Client: The target is a cytosolic protein from Hydrogenibacillus.

Target sequence: MRRLETAADVRALLRRFGAIFYTGDPLGEIELMREELRELFQAGLIDRETLRAALEALRRREADLIADRDEER

Starting antibody Fv, numbered sequentially along each chain: VH: QVQLQESGAELVRPGASVKLSCKASGYTITNNYVNWVKQRPGQGLEWIGNILSGDDDINYNQKFKDKATLTVDKSSNTAYIQLSSPTSEDSAVYYCTRDTTKTSYWGQGTTLTVSA VL: DIQLTQSPALMSASPGEKVTMTCSASSSVRVSYWYQQKPRSSPKPWIYLTSNLASGVPARFSGSGSGTSYSLTISSMEAEDAATYYCQQLHRYPSTFGGGTKLELK

The two are predicted to dock like this:
């Protein structure tokens, strides 16, 4: 992956290490993705720059999903 | 509130491609997975795949990879499943679903009959 | 693919009896949902995240399990509980359903 700009990029990265995540709710999926990323970093499989970029992409996507979820109510 | 309204029953000839629709209301379809599930008469449930179109994330059960194509039209808030080269084995009820952490919304199902 | 095996495939119970059915996975997985389905109706969410009752589900229902072994229990059978119950895992692709347990009123 050349750059981690979107949640889709992060999802692709995580799938290279095994696609283990909750599929029923994209917002809940983001929490699992953050957990996986931190585990990969602790294991030395991704570096700090990659972790930061991935978490930032997830943060932006999470904000969009939260805003959309609030409109349902 | 949240509803998934599927297209009406279809009767098609073998080989004639068919496209079934699932219109979402009460939420934005592009930010949620749409799952498709097949149920043959008197049989259990099979997951076909899902699509999260806002992330360009499409996942297929390998069994259906060459049979089904999942798409979403953002402007109409509608998901589609296209079935190529239907055979009698494709005769089933097709459901679209949206899952959350606390519930699962299901369309009413579309009955597809592939005539001999 | 993670195979979910539901047991028994068919069972019956009299009103007031305790009912327990199981969902066994071929490898460790989180069973995300149990569904109730009656004839000519779409499946309805019944239990989510192993043990939480979906909205409108009577308190006589409960769910439990972890790893490869999950169960749905009805503490006291009611006539309206006659239906087919399916478990589903959403933890690994492809998502899979169990084959179902048909529960009949005796």
């Amino acid at each position: 992956m050349r750059r981690l700009e979107t949640a889709a990029d992060v999802r692709a990265l995580l799938r290279r290490f095994g696609a283990i995540f909750y599929t029923g709710d994209p917002l809940g999926e983001i929490e699992l993705m953050r957990e996986e990323l931190r585990e990969l970093f602790q294991a030395g499989l991704i570096d700090r720059e990659t972790l930061r970029a991935a978490l930032e992409a997830l943060r932006r996507r999470e904000a969009d999903l939260i805003a959309d979820r609030d409109e349902e109510r | 509130q949240v509803q998934l309204q599927e297209s009406g029953a279809e009767l098609v000839r073998p080989g004639a491609s068919v496209k079934l629709s699932c219109k979402a209301s009460g939420y934005t379809i592009t930010n949620n997975y749409v799952n498709w599930v097949k149920q043959r008469p008197g049989q259990g449930l099979e997951w076909i795949g899902n699509i999260l179109s806002g992330d360009d994330d499409i996942n297929y059960n390998q069994k259906f990879k060459d049979k089904a194509t999942l798409t979403v039209d953002k402007s109409s808030n509608t998901a589609y499943i296209q079935l190529s080269s239907p055979t009698s084995e494709d005769s089933a009820v097709y459901y679209c679903t949206r899952d959350t952490t606390k519930t699962s919304y299901w369309g009413q199902g579309t009955t597809l009959t592939v005539s001999a | 693919d993670i195979q979910l095996t539901q047991s028994p495939a068919l069972m019956s119970a009299s009103p007031g009896e305790k009912v327990t059915m199981t969902c066994s996975a071929s490898s460790s997985v989180r069973v995300s949902y149990w569904y109730q389905q009656k004839p000519r109706s779409s499946p309805k969410p019944w239990i989510y995240l192993t043990s939480n009752l979906a909205s409108g589900v009577p308190a006589r229902f409960s769910g439990s399990g972890s790893g490869t072994s999950y169960s749905l229990t009805i503490s006291s059978m009611e006539a309206e509980d006659a239906a087919t119950y399916y478990c589903q895992q959403l933890h690994r692709y492809p998502s899979t359903f169990g084959g179902g347990t048909k529960l009949e009123l005796k």

Consultant: All structures and outcomes here are computed, not measured by experiment.

Client: Heavy G26 grazes target E72, and heavy D55 forms salt bridges with target R11 and R61. Would heavy G26R + D55V make the binder better?

Consultant: Probably not; it looks worse, so the starting design remains the parent. No reliable pose emerges. Removing an acid from beside two arginines may hurt, but this step cannot separate the edits.

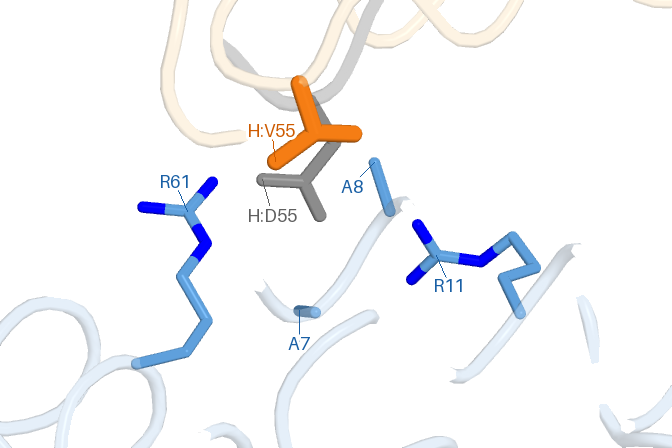
Heavy D55V is overlaid on the parent's pose near target R11 and R61, with the old side chain gray, the new one orange and target residues blue. Only one of the repeated predictions is pictured each time, with dashes for its possible hydrogen bonds; the description keeps to bonds found in a majority of the models.

Client: Heavy T101 brushes target D25, and light R92 rests against target I20. Is heavy T101Y + light R92V worth pursuing for binding?

Consultant: No, it is predicted to bind far worse. Its placement is uncertain, so crowding by the tyrosine and lost packing from the arginine are only possibilities.

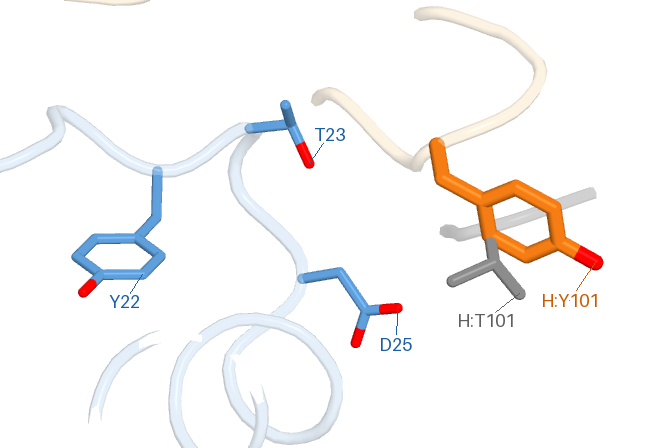
Heavy T101Y is shown with target Y22, T23 and D25.

Client: Light H91 also lies against target I20. Does light H91G leave binding intact?

Consultant: No, it is expected to impair binding. There is no dependable pose, but glycine has no side chain and presumably gives up that packing.

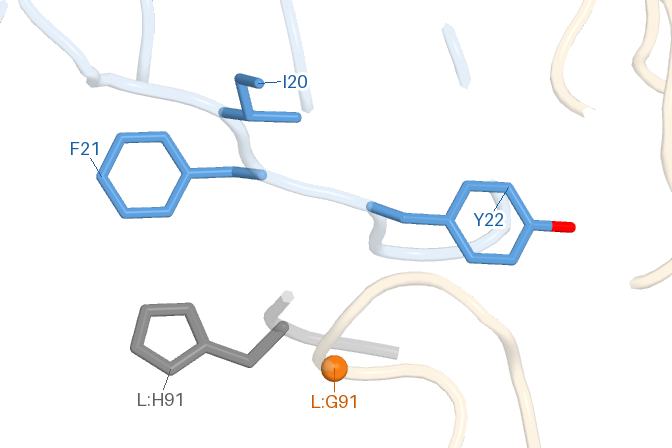
Light H91G appears beside target I20, F21 and Y22.

Client: Heavy T100, in CDR-H3, just reaches target D25. Would heavy T100I strengthen the binder's grip?

Consultant: Yes, predicted binding strengthens greatly, and this becomes the parent. The isoleucine skims target D25 and R69, while light Y93 loses its packing against target F21. These contacts don't explain so large a gain.

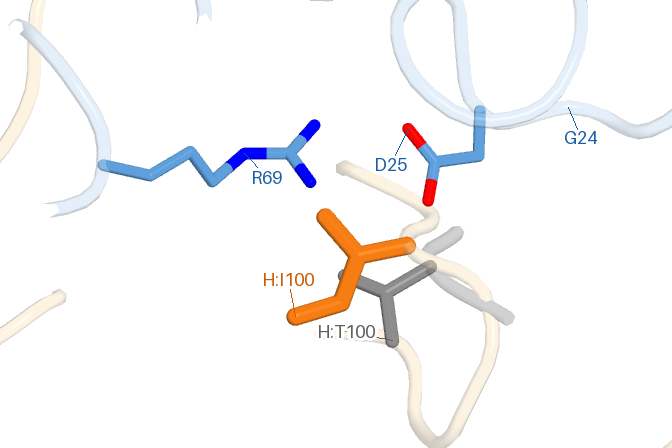
Heavy T100I is shown near target G24, D25 and R69.

Client: Heavy T28 hydrogen-bonds to target D68, while light S32 has no consistent target contact. What would you expect heavy T28N + light S32E to do to binding?

Consultant: Probably strengthen it, so both edits carry forward. Heavy N28 only grazes target D68, and light E32 finds no steady partner, leaving the gain unexplained.

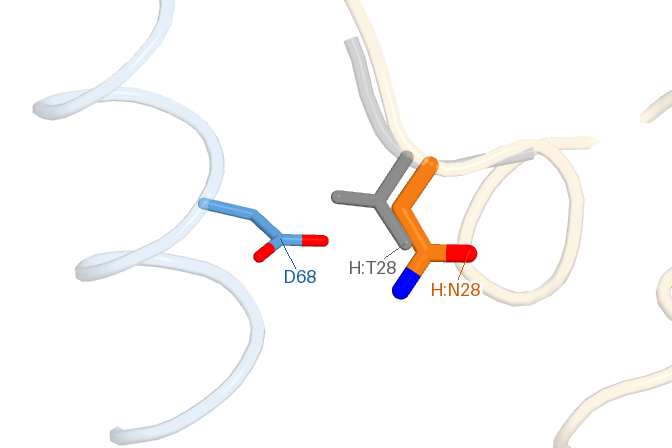
Heavy T28N appears beside target D68.

Client: Heavy I58 brushes target R15, and heavy T101 now hydrogen-bonds to target D25. Would heavy I58L + T101E make the binder better?

Consultant: Probably not; it looks far worse. Heavy L58 has no lasting target contact, heavy E101 sits close to target D25, and heavy D55 stops packing against target R11. Trading a hydrogen bond for repulsion between acids is a likely cause, though neither edit is isolated.

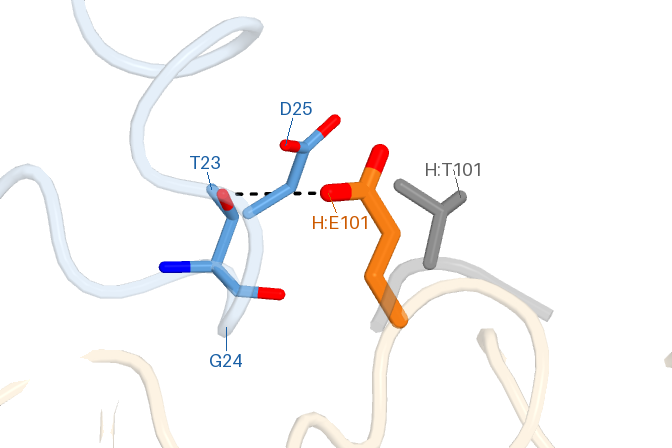
Heavy T101E is shown near target T23, G24 and D25, with the parent overlaid on the new pose.

Client: Heavy V34 makes no steady target contact. In CDR-L3, light L90 rests against target Y22, which light H91 now grazes. Is heavy V34A + light L90I + light H91G worth pursuing?

Consultant: Yes, it is predicted to bind better and becomes the parent. Each new residue keeps its predecessor's contact pattern, so the cause is unclear. Light H91G hurts alone in the starting design, where the histidine packs against target I20. Here it may have less to lose, or the other edits may compensate.

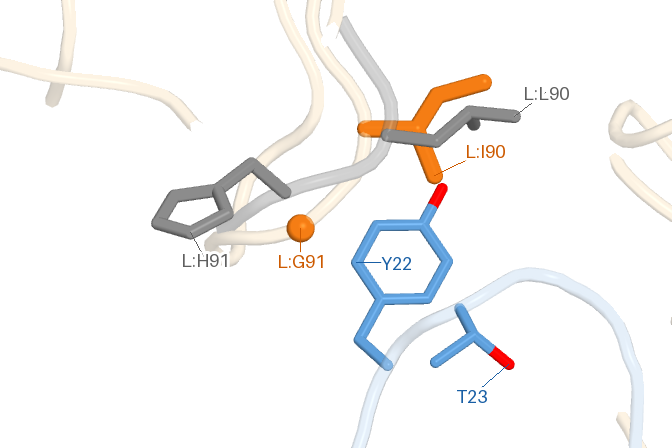
Light L90I + H91G are shown with target Y22 and T23.

Client: Light G91 and R92 both skim target Y22, while light Y93 lies against target I20 and Y22. Does light G91L + R92K + Y93R leave binding intact?

Consultant: No, it severely impairs modelled binding. Light L91 and K92 still skim target Y22, and light R93 packs there but misses target I20. Heavy T101 gains a backbone hydrogen bond to target D25, but packing disappears between light I90 and target Y22, and between heavy N31 and target D68. Together, the edits may cover the hydrophobic patch less well.

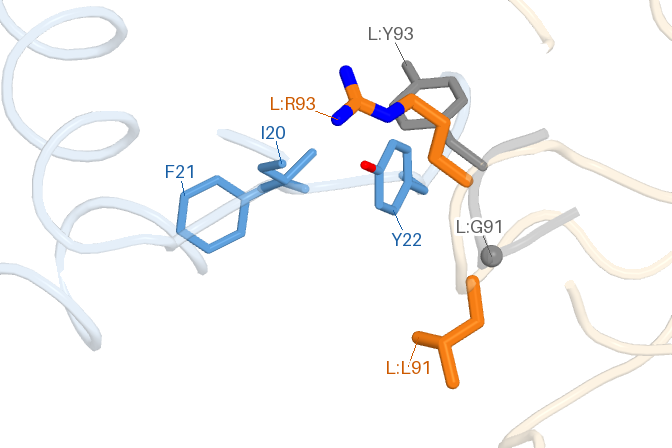
Light Y93R + G91L appear with target I20, F21 and Y22.

Client: Heavy L52, in CDR-H2, sits against target P26. Would heavy L52F strengthen the grip?

Consultant: No, the predicted grip is much weaker. The ring packs against target P26 and R11, and heavy N32 gains a hydrogen bond to target R69. However, heavy D57 comes near the like-charged target E29, and heavy N31 and D56 lose packing against target D68 and A8, respectively. The larger side chain may push the interface out of alignment.

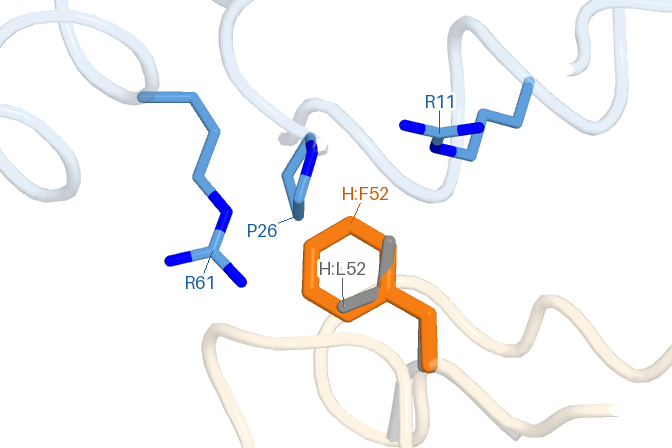
Heavy L52F is shown among target R11, P26 and R61.

Client: Heavy N31, in CDR-H1, hydrogen-bonds to target R61 and D68 and packs against target L65 and D68. What would you expect from heavy N31T?

Consultant: Probably much weaker binding. Threonine keeps those contacts except the bond to target R61, perhaps because its hydroxyl lacks the amide's reach. Heavy N28 gains packing and a hydrogen bond with target D68, and heavy N35 bonds to target Y22, but these apparently don't compensate.

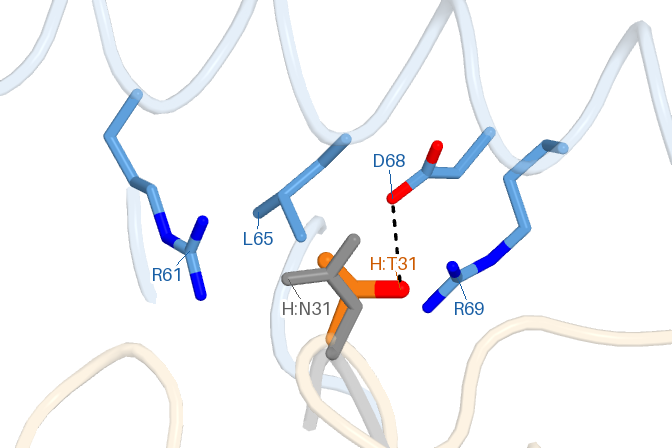
Heavy N31T appears with target R61, L65, D68 and R69.

Client: Heavy D99, in CDR-H3, lightly touches target G24. Would heavy D99E make the binder better?

Consultant: Probably not; it looks worse. Glutamate makes only glancing contact with target Y22 and G24. The charge is unchanged, so the extra length may fit poorly against this target loop.

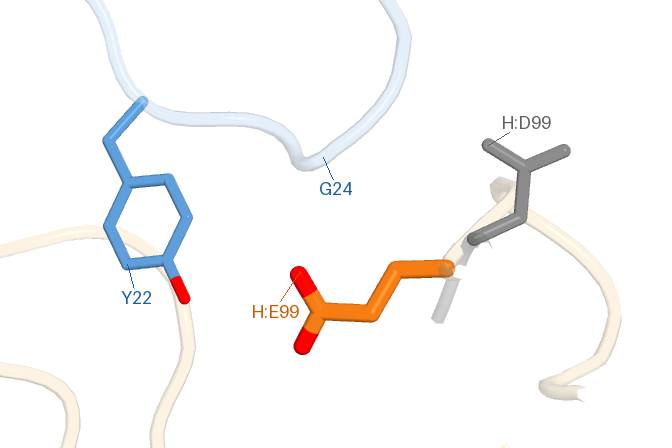
Heavy D99E is shown beside target Y22 and G24.

Client: Heavy N28 grazes target D68, heavy I100 grazes target G24, and light Y93 covers target I20 and Y22. Is heavy N28H + heavy I100A + light Y93K worth pursuing?

Consultant: No, it is predicted to bind far worse. Heavy H28 packs and hydrogen-bonds with target D68, but heavy A100 has no steady contact, and light K93 trades the tyrosine's packing for a place near positively charged target R15. Repulsion and lost hydrophobic contact plausibly outweigh the new bond.

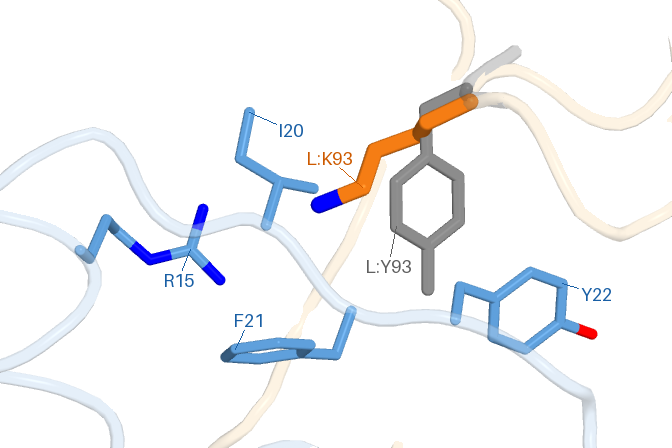
Light Y93K appears with target R15, I20, F21 and Y22.

Client: Heavy D57 packs against target R11 and forms salt bridges with target R11 and R15. Does heavy D57Q leave binding intact?

Consultant: Yes, and predicted binding improves, making this the parent. Glutamine gives up the salt bridges, yet still lies against target R11 and hydrogen-bonds to target R15. A neutral amide may be cheaper to remove from water, while heavy D55 still supplies a negative charge nearby.

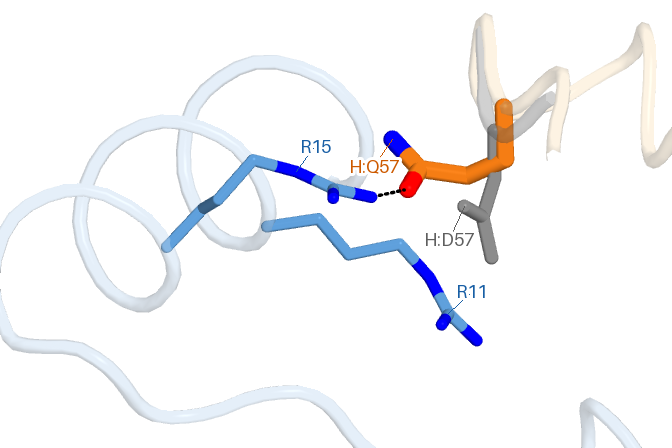
Heavy D57Q is shown with target R11 and R15.

Client: Heavy G26 brushes target E72, heavy D56 rests on target A8, and light G91 brushes target Y22. Would heavy G26V + heavy D56Q + light G91K strengthen the grip?

Consultant: No, the modelled grip weakens sharply. Those contacts persist, light K91 also grazes target I20, heavy Y33 gains a hydrogen bond to target R11, and light I90 packs against target T23. The contacts don't account for the loss, though replacing glycines might strain the loops.

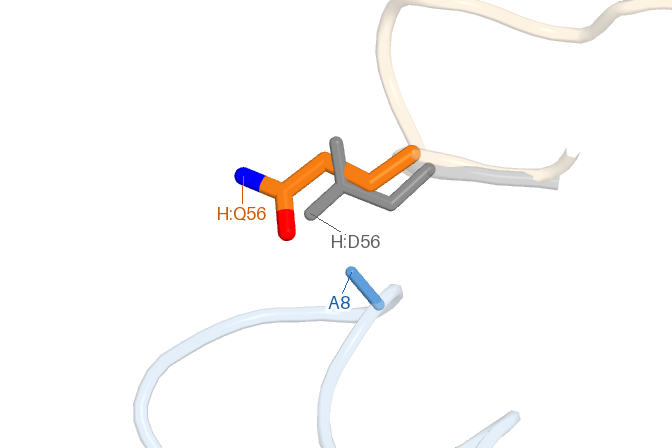
Heavy D56Q appears beside target A8.

Client: Heavy Y27 lies against target E72, heavy D56 against target A8, and light Y93 against target I20 and Y22. What would you expect heavy Y27L + heavy D56F + light Y93A to do to binding?

Consultant: Probably weaken it greatly. The variant has no trustworthy pose. Removing two packing tyrosines could be responsible, as could the bulky new phenylalanine.

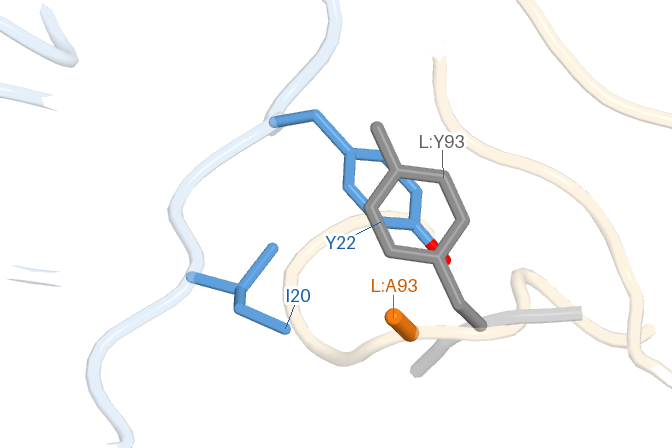
Light Y93A is shown with target I20 and Y22.

Client: Heavy Y33 nestles against target Y22, G24, P26 and E29, hydrogen-bonding to that glutamate. Would heavy Y33W make the binder better?

Consultant: Probably not; it looks worse. Tryptophan keeps the same contacts, and heavy N59 gains a hydrogen bond to target R15. Nothing there explains the decline, although the larger ring may fit less comfortably.

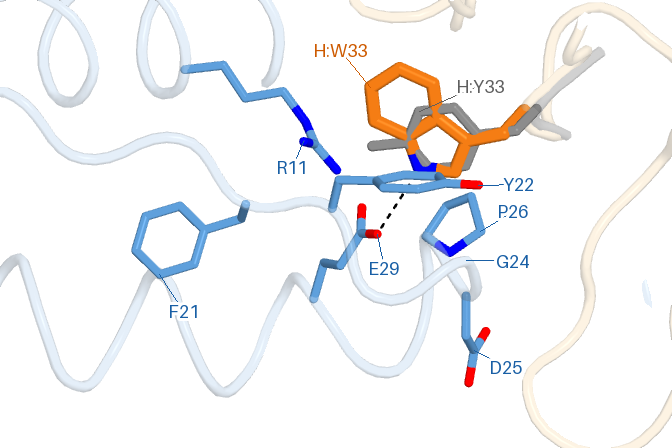
Heavy Y33W appears among target residues including Y22, G24, P26 and E29.

Client: In this parent, heavy D99 hydrogen-bonds to target Y22 and packs against target G24. Is heavy D99H worth pursuing?

Consultant: No, it is expected to bind far worse. Histidine keeps the packing but loses the bond. Heavy I100 gains packing and heavy T101 a backbone hydrogen bond, both with target D25, and light I90 meets target T23. Even so, a short carboxylate seems the better partner for the target's tyrosine, consistent with the glutamate step.

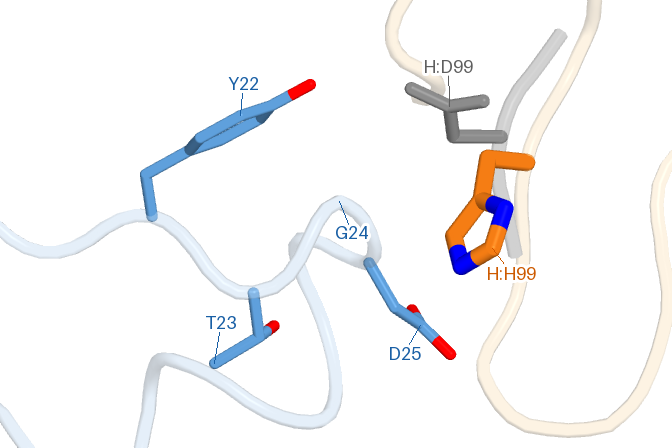
Heavy D99H is shown with target Y22, T23, G24 and D25.

Client: Heavy N59 grazes target R15, heavy D99 engages target Y22 and G24 as before, and heavy T101 hydrogen-bonds to target D25. Does heavy N59W + D99T + T101N leave binding intact?

Consultant: No, predicted binding suffers badly, and no convincing pose emerges. Changing two hydrogen-bonding residues may loosen the hold on the target loop, but the added tryptophan could also contribute.

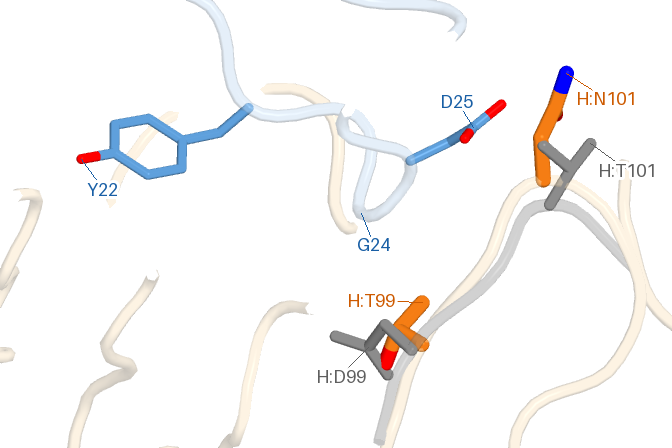
Heavy D99T + T101N appear with target Y22, G24 and D25.

Client: Which design is best overall?

Consultant: The parent carrying heavy T28N + V34A + D57Q + T100I and light S32E + L90I + H91G. It is predicted to bind far better than the start, with a confidently modelled interface.

Its sequence: VH: QVQLQESGAELVRPGASVKLSCKASGYNITNNYANWVKQRPGQGLEWIGNILSGDDQINYNQKFKDKATLTVDKSSNTAYIQLSSPTSEDSAVYYCTRDITKTSYWGQGTTLTVSA VL: DIQLTQSPALMSASPGEKVTMTCSASSSVRVEYWYQQKPRSSPKPWIYLTSNLASGVPARFSGSGSGTSYSLTISSMEAEDAATYYCQQIGRYPSTFGGGTKLELK

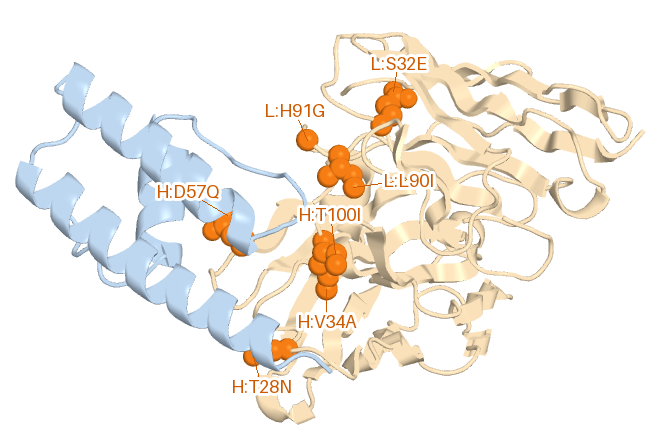
The whole final complex shows the target in pale blue and the binder in pale orange, with side chains that differ from the start as orange spheres.

Client: What does this target want from a binder?

Consultant: The predictions favor close packing and well-placed hydrogen bonds along target I20 to E29. Light I90 and Y93 offer hydrophobic and aromatic surfaces to target Y22, with light Y93 also covering target I20. Heavy Y33 and L52 meet target P26, and that tyrosine bonds to target E29. Short polar side chains complete the hold: heavy N35 and D99 bond to target Y22, and heavy T101 to target D25. Isoleucine is strongly favored over threonine at heavy 100, though its contacts don't show why.

Along the target's helices, the predictions favor the heavy N31 amide for target R61 and D68, and neutral glutamine at heavy 57 for target R11 and R15. The best model also keeps acidic heavy D55 beside target R11 and R61, and heavy Y27 and R98 against target E72.

They argue against larger side chains at heavy 33, 52 and 99, and against threonine at heavy 31. Less directly, since the evidence comes from combined edits, they discourage removing the light Y93 ring, placing an acid beside target D25, or bringing a positive charge near target R15.